Side-chain preferences of a minibinder against an Emalynvirus tail terminator

A phenylalanine on a strand just beyond a glycine-rich loop marked the site on the target, the tail terminator of an unclassified Emalynvirus, and both contacting helices of a 68-residue minibinder rested on its ring. All structures and binding changes described here came from computational prediction, and none was measured.

Target sequence, possibly a single domain: MFGVDPDPPAYPDGLALLVSLLTYRNPGLSVSEDAPRQRPEKYVRIEHLGGVEGPSGAFITPAFALQCYAMNTGDARRTCDDLLRQIKAAQFTHWDGVQIRAWETASLPHPFPDPAVSDRRRWQFAGSLGLSNL

Starting binder: SERKKYVKELKSLYKRLRAAAKSEDDKAEAKELKKFVVKVIRSGKKKNFESQIELLKQFIAFIKKRRQ

Modelled complex:
Amino acid sequence: MFGVDPDPPAYPDGLALLVSLLTYRNPGLSVSEDAPRQRPEKYVRIEHLGGVEGPSGAFITPAFALQCYAMNTGDARRTCDDLLRQIKAAQFTHWDGVQIRAWETASLPHPFPDPAVSDRRRWQFAGSLGLSNL
Amino acid sequence: SERKKYVKELKSLYKRLRAAAKSEDDKAEAKELKKFVVKVIRSGKKKNFESQIELLKQFIAFIKKRRQ
Repeated sequence: MFGVDPDPPAYPDGLALLVSLLTYRNPGLSVSEDAPRQRPEKYVRIEHLGGVEGPSGAFITPAFALQCYAMNTGDARRTCDDLLRQIKAAQFTHWDGVQIRAWETASLPHPFPDPAVSDRRRWQFAGSLGLSNL
Repeated sequence: SERKKYVKELKSLYKRLRAAAKSEDDKAEAKELKKFVVKVIRSGKKKNFESQIELLKQFIAFIKKRRQ
């Protein structure tokens, strides 16, 4: 039927983008959405918090929490600090064919213990990452 | 003076965007984009100017293509 339009393209996958970017910047660091089944001493979980679409549909701003696990507080905090700096450095560049706009911090790195993981310290930071949907 | 040229071009593109944005959704998006223009100007970094200039051009083209 001529009047039936195809589905619009999927939004850029901001979670996959962050996993790919941060894994590249930190060789050997486990970065994933789900906790690894075999937990290394240091690893990072990225939780998707939804986000917003811009009013025109040309841009999206997905939101994330990045949870850094390590054997001690200093390593967990330093990992958060490093990842935050790396995300901010990626602003206004392209990664995996997606144009990265600005990062907006919602919370700076802070201690955030995980009651289900007693043998690790956890620090978290959160924010939103603007992506072009063009 | 290279920085001044980038600032002038970015501001000019933003004015063109506001003129092109006719629908309420496009106007609202243009308004949101102003804060990124300001952030880029404050940064002073060449790569940020270049990226934002290209993005505004792409958005203007996007708006105009939809009206055709």

The site ran from the target's Gly54 to Ala58 loop, across Phe59, to strands bearing Phe92, Gln99, Arg101 and Ala102, with Leu134 at one edge. The binder met it with helices 2 and 3. Each variant was built on, and compared with, the best design up to that point, called the reference.

With lysine in place of Gln58, in helix 3 of the binder, binding was expected to increase greatly. The glutamine had only grazed the target's Gln99 and Leu134, whereas the lysine packed against Leu134. Its long methylene chain may suit a leucine neighbour, although so small a change in contacts did not fully explain the gain. This variant became the reference.

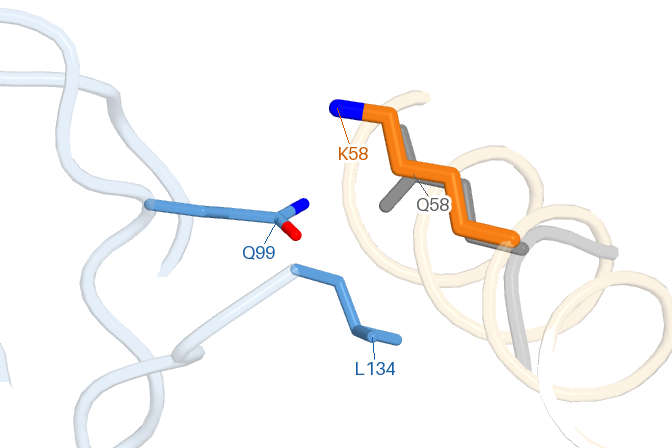
Lysine in place of Gln58 beside the target's Gln99 and Leu134, with the old side chain gray, the new one orange and target residues blue. Each close-up shows one of several predicted models, with close polar atoms joined by dashes; a bond that most other predictions lack is treated as absent in the text.

Glutamate in place of Phe36, in helix 2, was in a word better, and by a large predicted margin. The phenylalanine had lain against the target's Arg101 and Ala102. Glutamate kept both contacts, reached Phe92 and formed a salt bridge with Arg101, while the binder's Lys39 also settled against Phe92. Pairing the arginine's charge was probably worth more than covering it with a ring. The edit was carried forward.

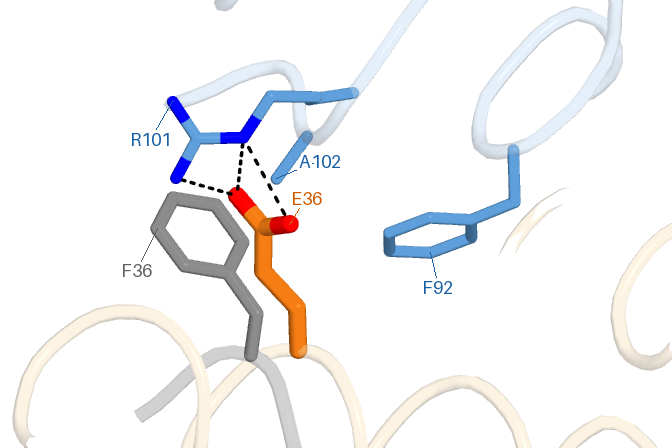
Glutamate in place of Phe36, with the target's Phe92, Arg101 and Ala102.

In silico, tyrosine in place of Glu29, in helix 2, brought a steep decline in affinity. The glutamate had hydrogen-bonded to both the backbone and the side chain of the target's Ser56. Tyrosine still touched Gly54, Pro55 and Phe59 but exchanged those bonds for one to Arg101, and the binder's Leu33 lost its contact with the target's Phe59. New hydrogen bonds elsewhere apparently could not make up for releasing the loop. The reference was unchanged.

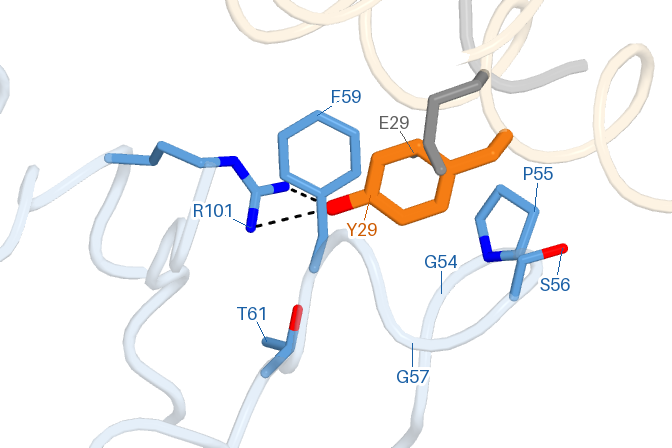
Tyrosine in place of Glu29, with the target's Gly54 to Gly57, Phe59 and Arg101.

Given aspartate in place of Glu29, glutamine in place of Lys39 and tyrosine in place of Phe62, the binder was predicted to hold the target more tightly. The shorter acid kept both bonds to the target's Ser56, though it no longer touched Pro55. Gln39 stayed on Phe92 but gave up the lysine's salt bridge to Glu104. In helix 3, Tyr62 retained the ring's packing on Ala58 and Leu134 and added a hydrogen bond to the Ser56 backbone, as the binder's Arg66 lost one. The loop was thus held by Asp29 and Tyr62 from separate helices, a plausible benefit, although no single edit could be credited. All three entered the reference.

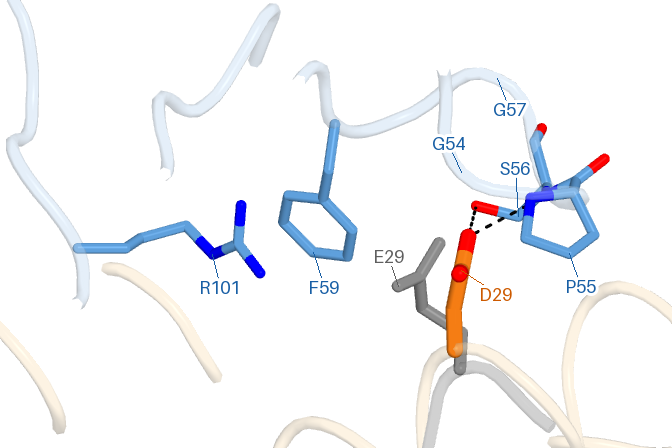
Aspartate in place of Glu29, with the target's Gly54 to Gly57, Phe59 and Arg101.

With tyrosine in place of Leu33, in helix 2, binding was expected to decrease. Both side chains packed on the target's Phe59, and the hydroxyl found no partner on the target. The binder's own Phe59 lost its contact with Ser56, while other contacts appeared at Phe92 and the loop. The larger ring may have fitted less well, but the contacts gave no clear cause. Leucine was retained.

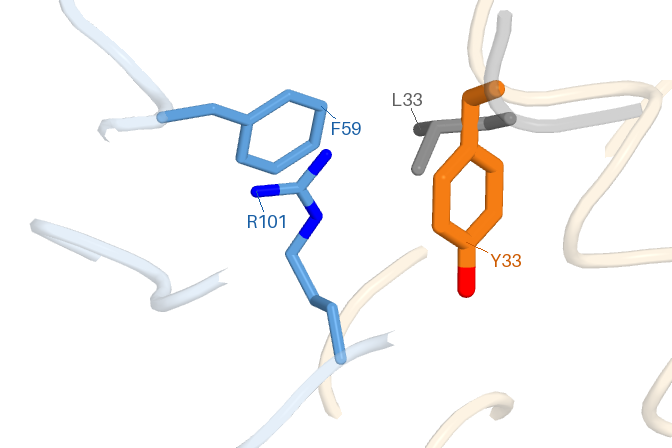
Tyrosine in place of Leu33, with the target's Phe59 and Arg101.

The predicted verdict on serine in place of Asp29, aspartate in place of Glu36 and methionine in place of Leu55 was worse. Ser29 preserved both hydrogen bonds to the target's Ser56 but packed less against the loop. Asp36 kept the salt bridge yet no longer lay along Arg101 and Ala102, and Met55, in helix 3, traded Arg101 for Ser132. Thinner packing around the arginine may have outweighed some new loop contacts nearby, though the edits could not be separated. The variant was set aside.

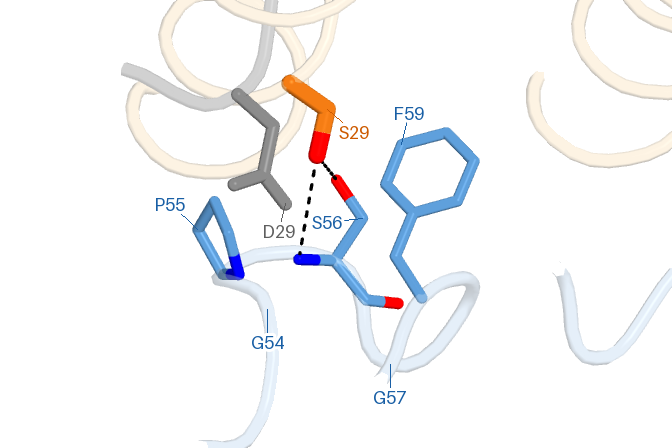
Serine in place of Asp29, with the target's Gly54 to Gly57 and Phe59.

With leucine in place of Asn48, in helix 3, computed affinity was on par with the reference. Either side chain rested on the target's Phe92, and the binder's Gln39 gained a hydrogen bond to Gln91. A more hydrophobic partner seemed to offer that ring no advantage here, and asparagine stayed.

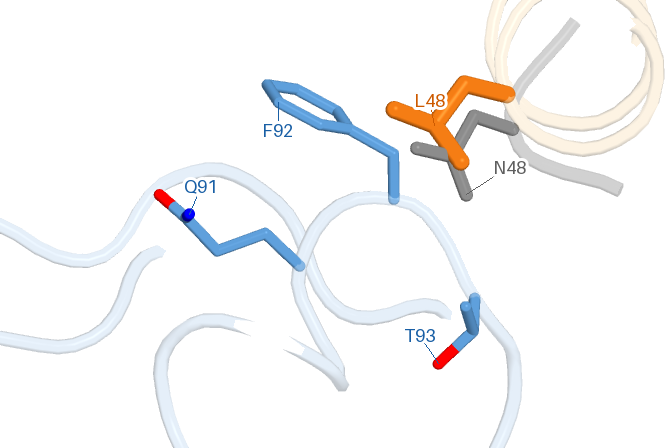
Leucine in place of Asn48, with the target's Gln91, Phe92 and Thr93.

Carrying histidine in place of its own Phe59, in helix 3, the binder was predicted to bind much as before. The phenylalanine had touched the target's Ser56, Ala58, Phe59 and Leu134, whereas the smaller, more polar histidine reached only Leu134. Asp29 also lost its loop packing and backbone bond, keeping the bond to the Ser56 side chain. New loop contacts from the binder's Asp25 and Ala28 may have compensated, but the tolerance was not well explained. The reference stood.

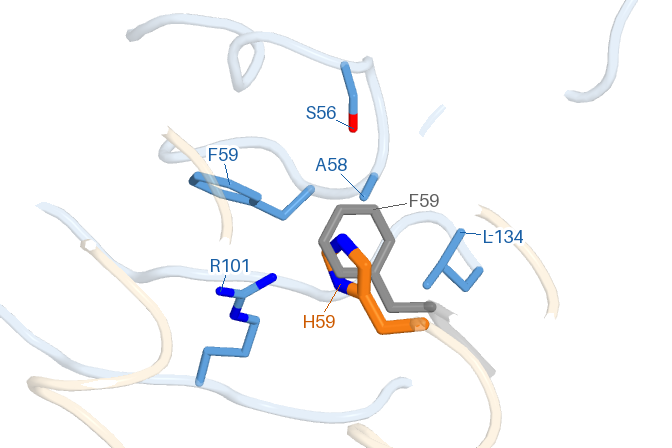
Histidine in place of the binder's Phe59, with the target's Ser56, Ala58, Phe59, Arg101 and Leu134.

With serine in place of Asp25, in helix 2, binding was expected to stay level. Both residues simply packed on the target's Pro55, which suggested that this peripheral contact needed no charge. The edit was not kept.

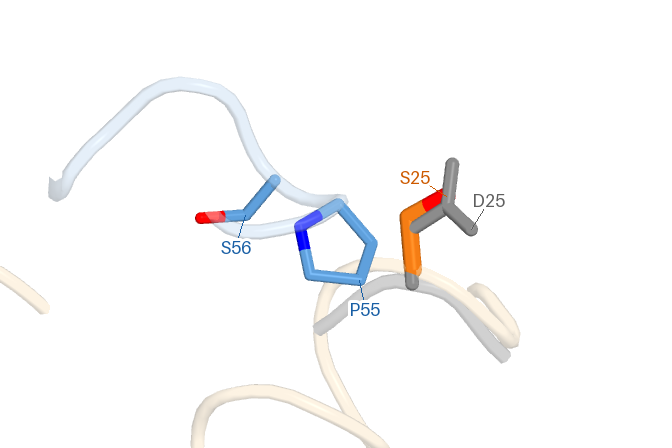
Serine in place of Asp25, with the target's Pro55 and Ser56.

Tryptophan in place of Asp25, leucine in place of Asp29 and lysine in place of Asn48 together came out far worse in the prediction. Trp25 spread over the target's Pro55 and Ser56, and Lys48 added hydrogen bonds to the backbone of Ala89 and Gln91. Leu29, however, could not hydrogen-bond to Ser56, and the binder's Tyr62 and Ser51 lost their bonds to Ser56 and Gln99 respectively. Loss of the polar hold on the loop was a likely cause, though it was not isolated. None of the edits was retained.

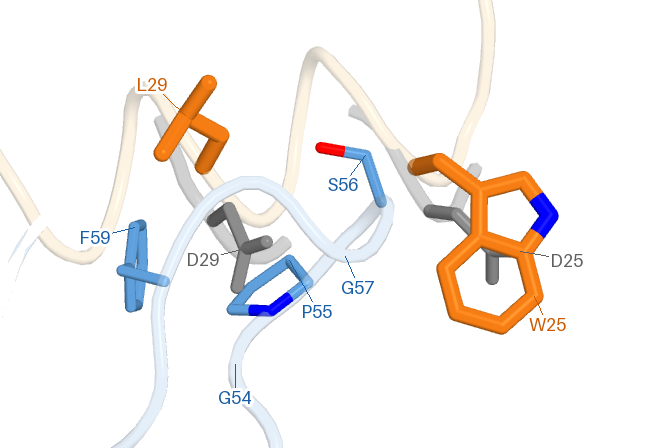
Leucine in place of Asp29 and tryptophan in place of Asp25, with the target's Gly54 to Gly57 and Phe59.

In silico, proline in place of Ser51, in helix 3, left affinity about where it was. A hydrogen bond from the binder's backbone to the target's Gln99 gave way to packing on Phe92, Thr93 and His94, while the binder's Lys47 and Asn48 gained bonds to the target backbone. These changes appeared to balance, and serine remained.

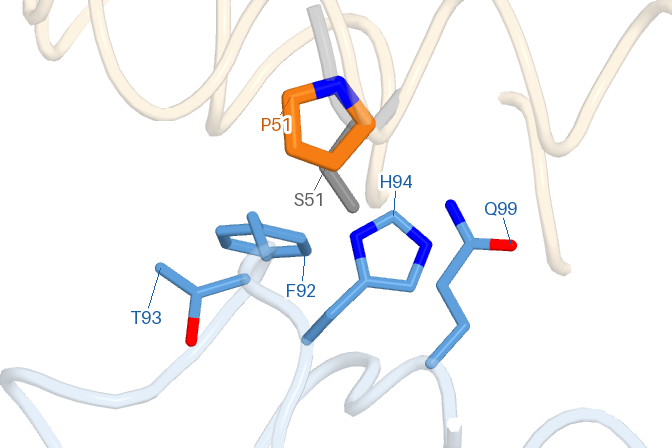
Proline in place of Ser51, with the target's Phe92, Thr93, His94 and Gln99.

With methionine in place of Asp25, threonine in place of Asn48 and serine in place of Leu55, the binder was predicted to bind much more loosely. Met25 touched the target's Pro55 and Ser56, and Thr48 stayed on Phe92. Leu55 had spanned the target's Phe59, Gln99 and Arg101, but serine offered only a hydrogen bond to Gln99, and the binder's Asp29 and Glu36 also lost some packing. Since single edits at positions 25 and 48 had been tolerated, the missing leucine was the likeliest explanation, if an unproven one. The reference was kept.

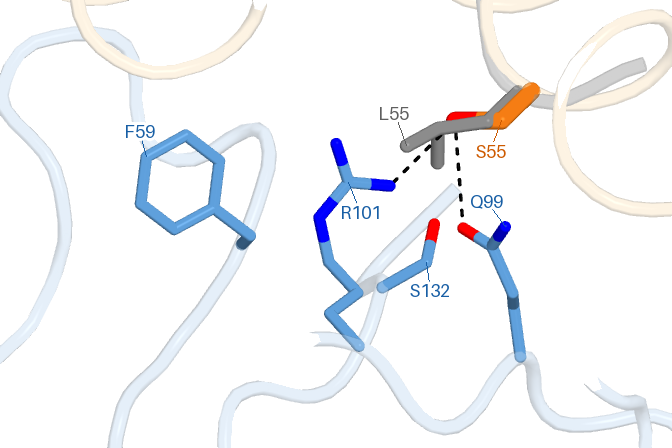
Serine in place of Leu55, with the target's Phe59, Gln99, Arg101 and Ser132.

Tyrosine in place of Arg66, near the end of helix 3, was expected to leave binding level. The arginine had only brushed the target's Ser56, and the tyrosine made no lasting contact, although the binder's Arg67 now touched Ser56. The position seemed to lie outside the working interface, and the edit was dropped.

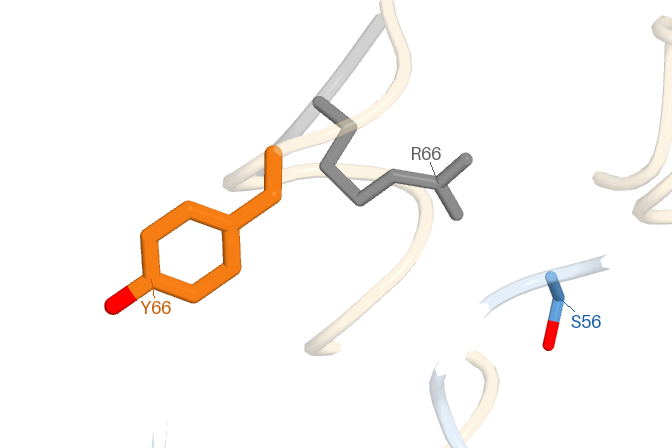
Tyrosine in place of Arg66, with the target's Ser56.

Glutamate in place of Asp26, asparagine in place of Asp29 and glutamate in place of Arg66 were, in sum, predicted to be far worse. Positions 26 and 66 went from glancing contact with the target's Ser56 to no stable contact. Asn29, despite its resemblance to aspartate, made neither hydrogen bond to Ser56 and merely packed on Pro55 and the target's Phe59. An amide accepts hydrogen bonds less strongly than a carboxylate, which may have mattered, although the other edits could have contributed. A new salt bridge from the binder's Glu32 to Arg101 did not rescue the variant, which was discarded.

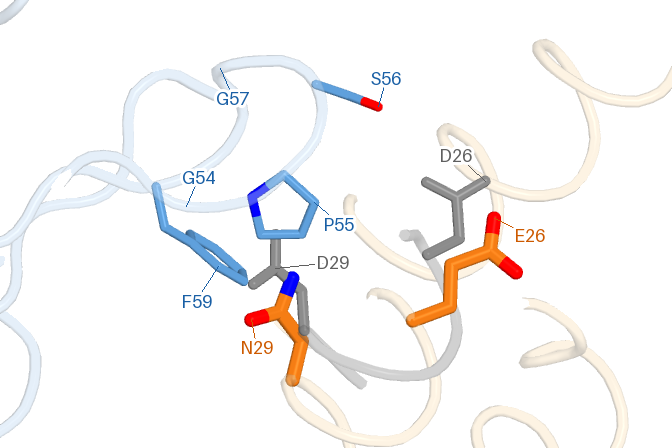
Asparagine in place of Asp29 and glutamate in place of Asp26, with the target's Gly54 to Gly57 and Phe59.

With serine in place of Leu33, computed affinity declined. The serine scarcely reached the target's Phe59 and Arg101, so the leucine's packing on the ring was lost. Taken with the tyrosine variant, this suggested a preference for a medium-sized nonpolar side chain, and leucine again stayed.

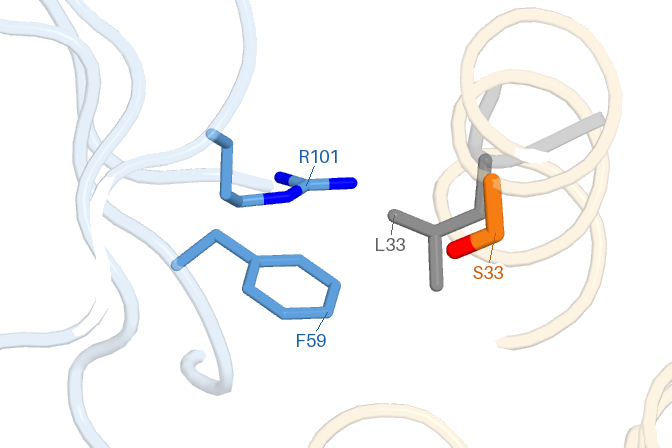
Serine in place of Leu33, with the target's Phe59 and Arg101.

Bearing lysine in place of Asp29, tryptophan in place of Glu36 and asparagine in place of its own Phe59, the binder was predicted to bind far more loosely. No reliable bound arrangement emerged, so new contacts could not be described. The edits removed the acid that held the target's Ser56, the acid paired with Arg101 and a ring that covered the loop, and their combined loss presumably undid the interface. The variant was not adopted.

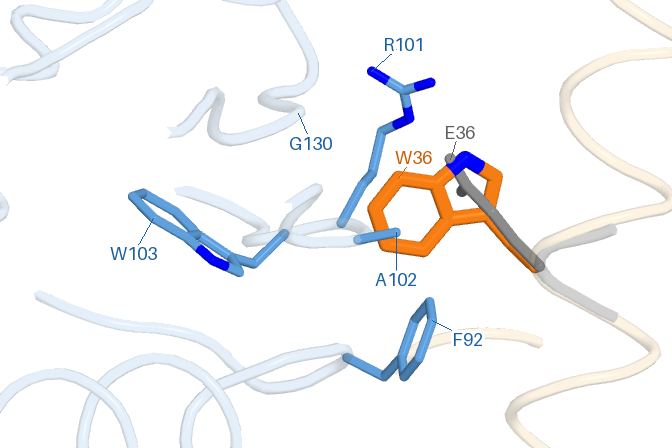
Tryptophan in place of Glu36, laid onto the earlier design's pose, with the target's Phe92, Arg101, Ala102, Trp103 and Gly130.

The best design overall carried Asp29, Glu36, Gln39, Lys58 and Tyr62. It was predicted to bind far better than the starting binder, through a confidently modelled interface.

Final binder: SERKKYVKELKSLYKRLRAAAKSEDDKADAKELKKEVVQVIRSGKKKNFESQIELLKKFIAYIKKRRQ

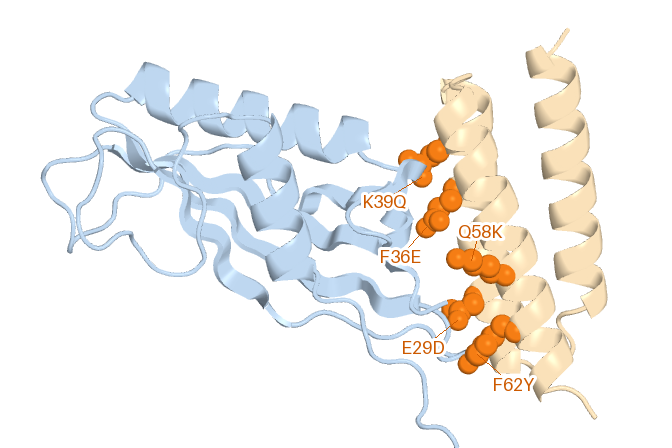
The final complex, with the target pale blue, the binder pale orange and side chains that differ from the start as orange spheres.

The predictions favored a binder that held the target's Ser56 loop by hydrogen bonds and paired Arg101 with an acid. This meant aspartate or glutamate at binder position 29 and glutamate at 36, long enough to pack along the arginine as well. They favored leucines at 33 and 55 against the target's Phe59, and lysine at 58 against Leu134. Tyrosine at 62, which bonded to the loop, and glutamine at 39, which joined Val40 on the target's Phe92, were supported only as part of a combined change. Binder positions 25, 48, 51, 59 and 66 each tolerated a substitution without predicted gain. The predictions weighed against side chains at 29 that abandoned Ser56, phenylalanine at 36, and either tyrosine or serine at 33, and, less certainly, against replacing Leu55 or shortening Glu36.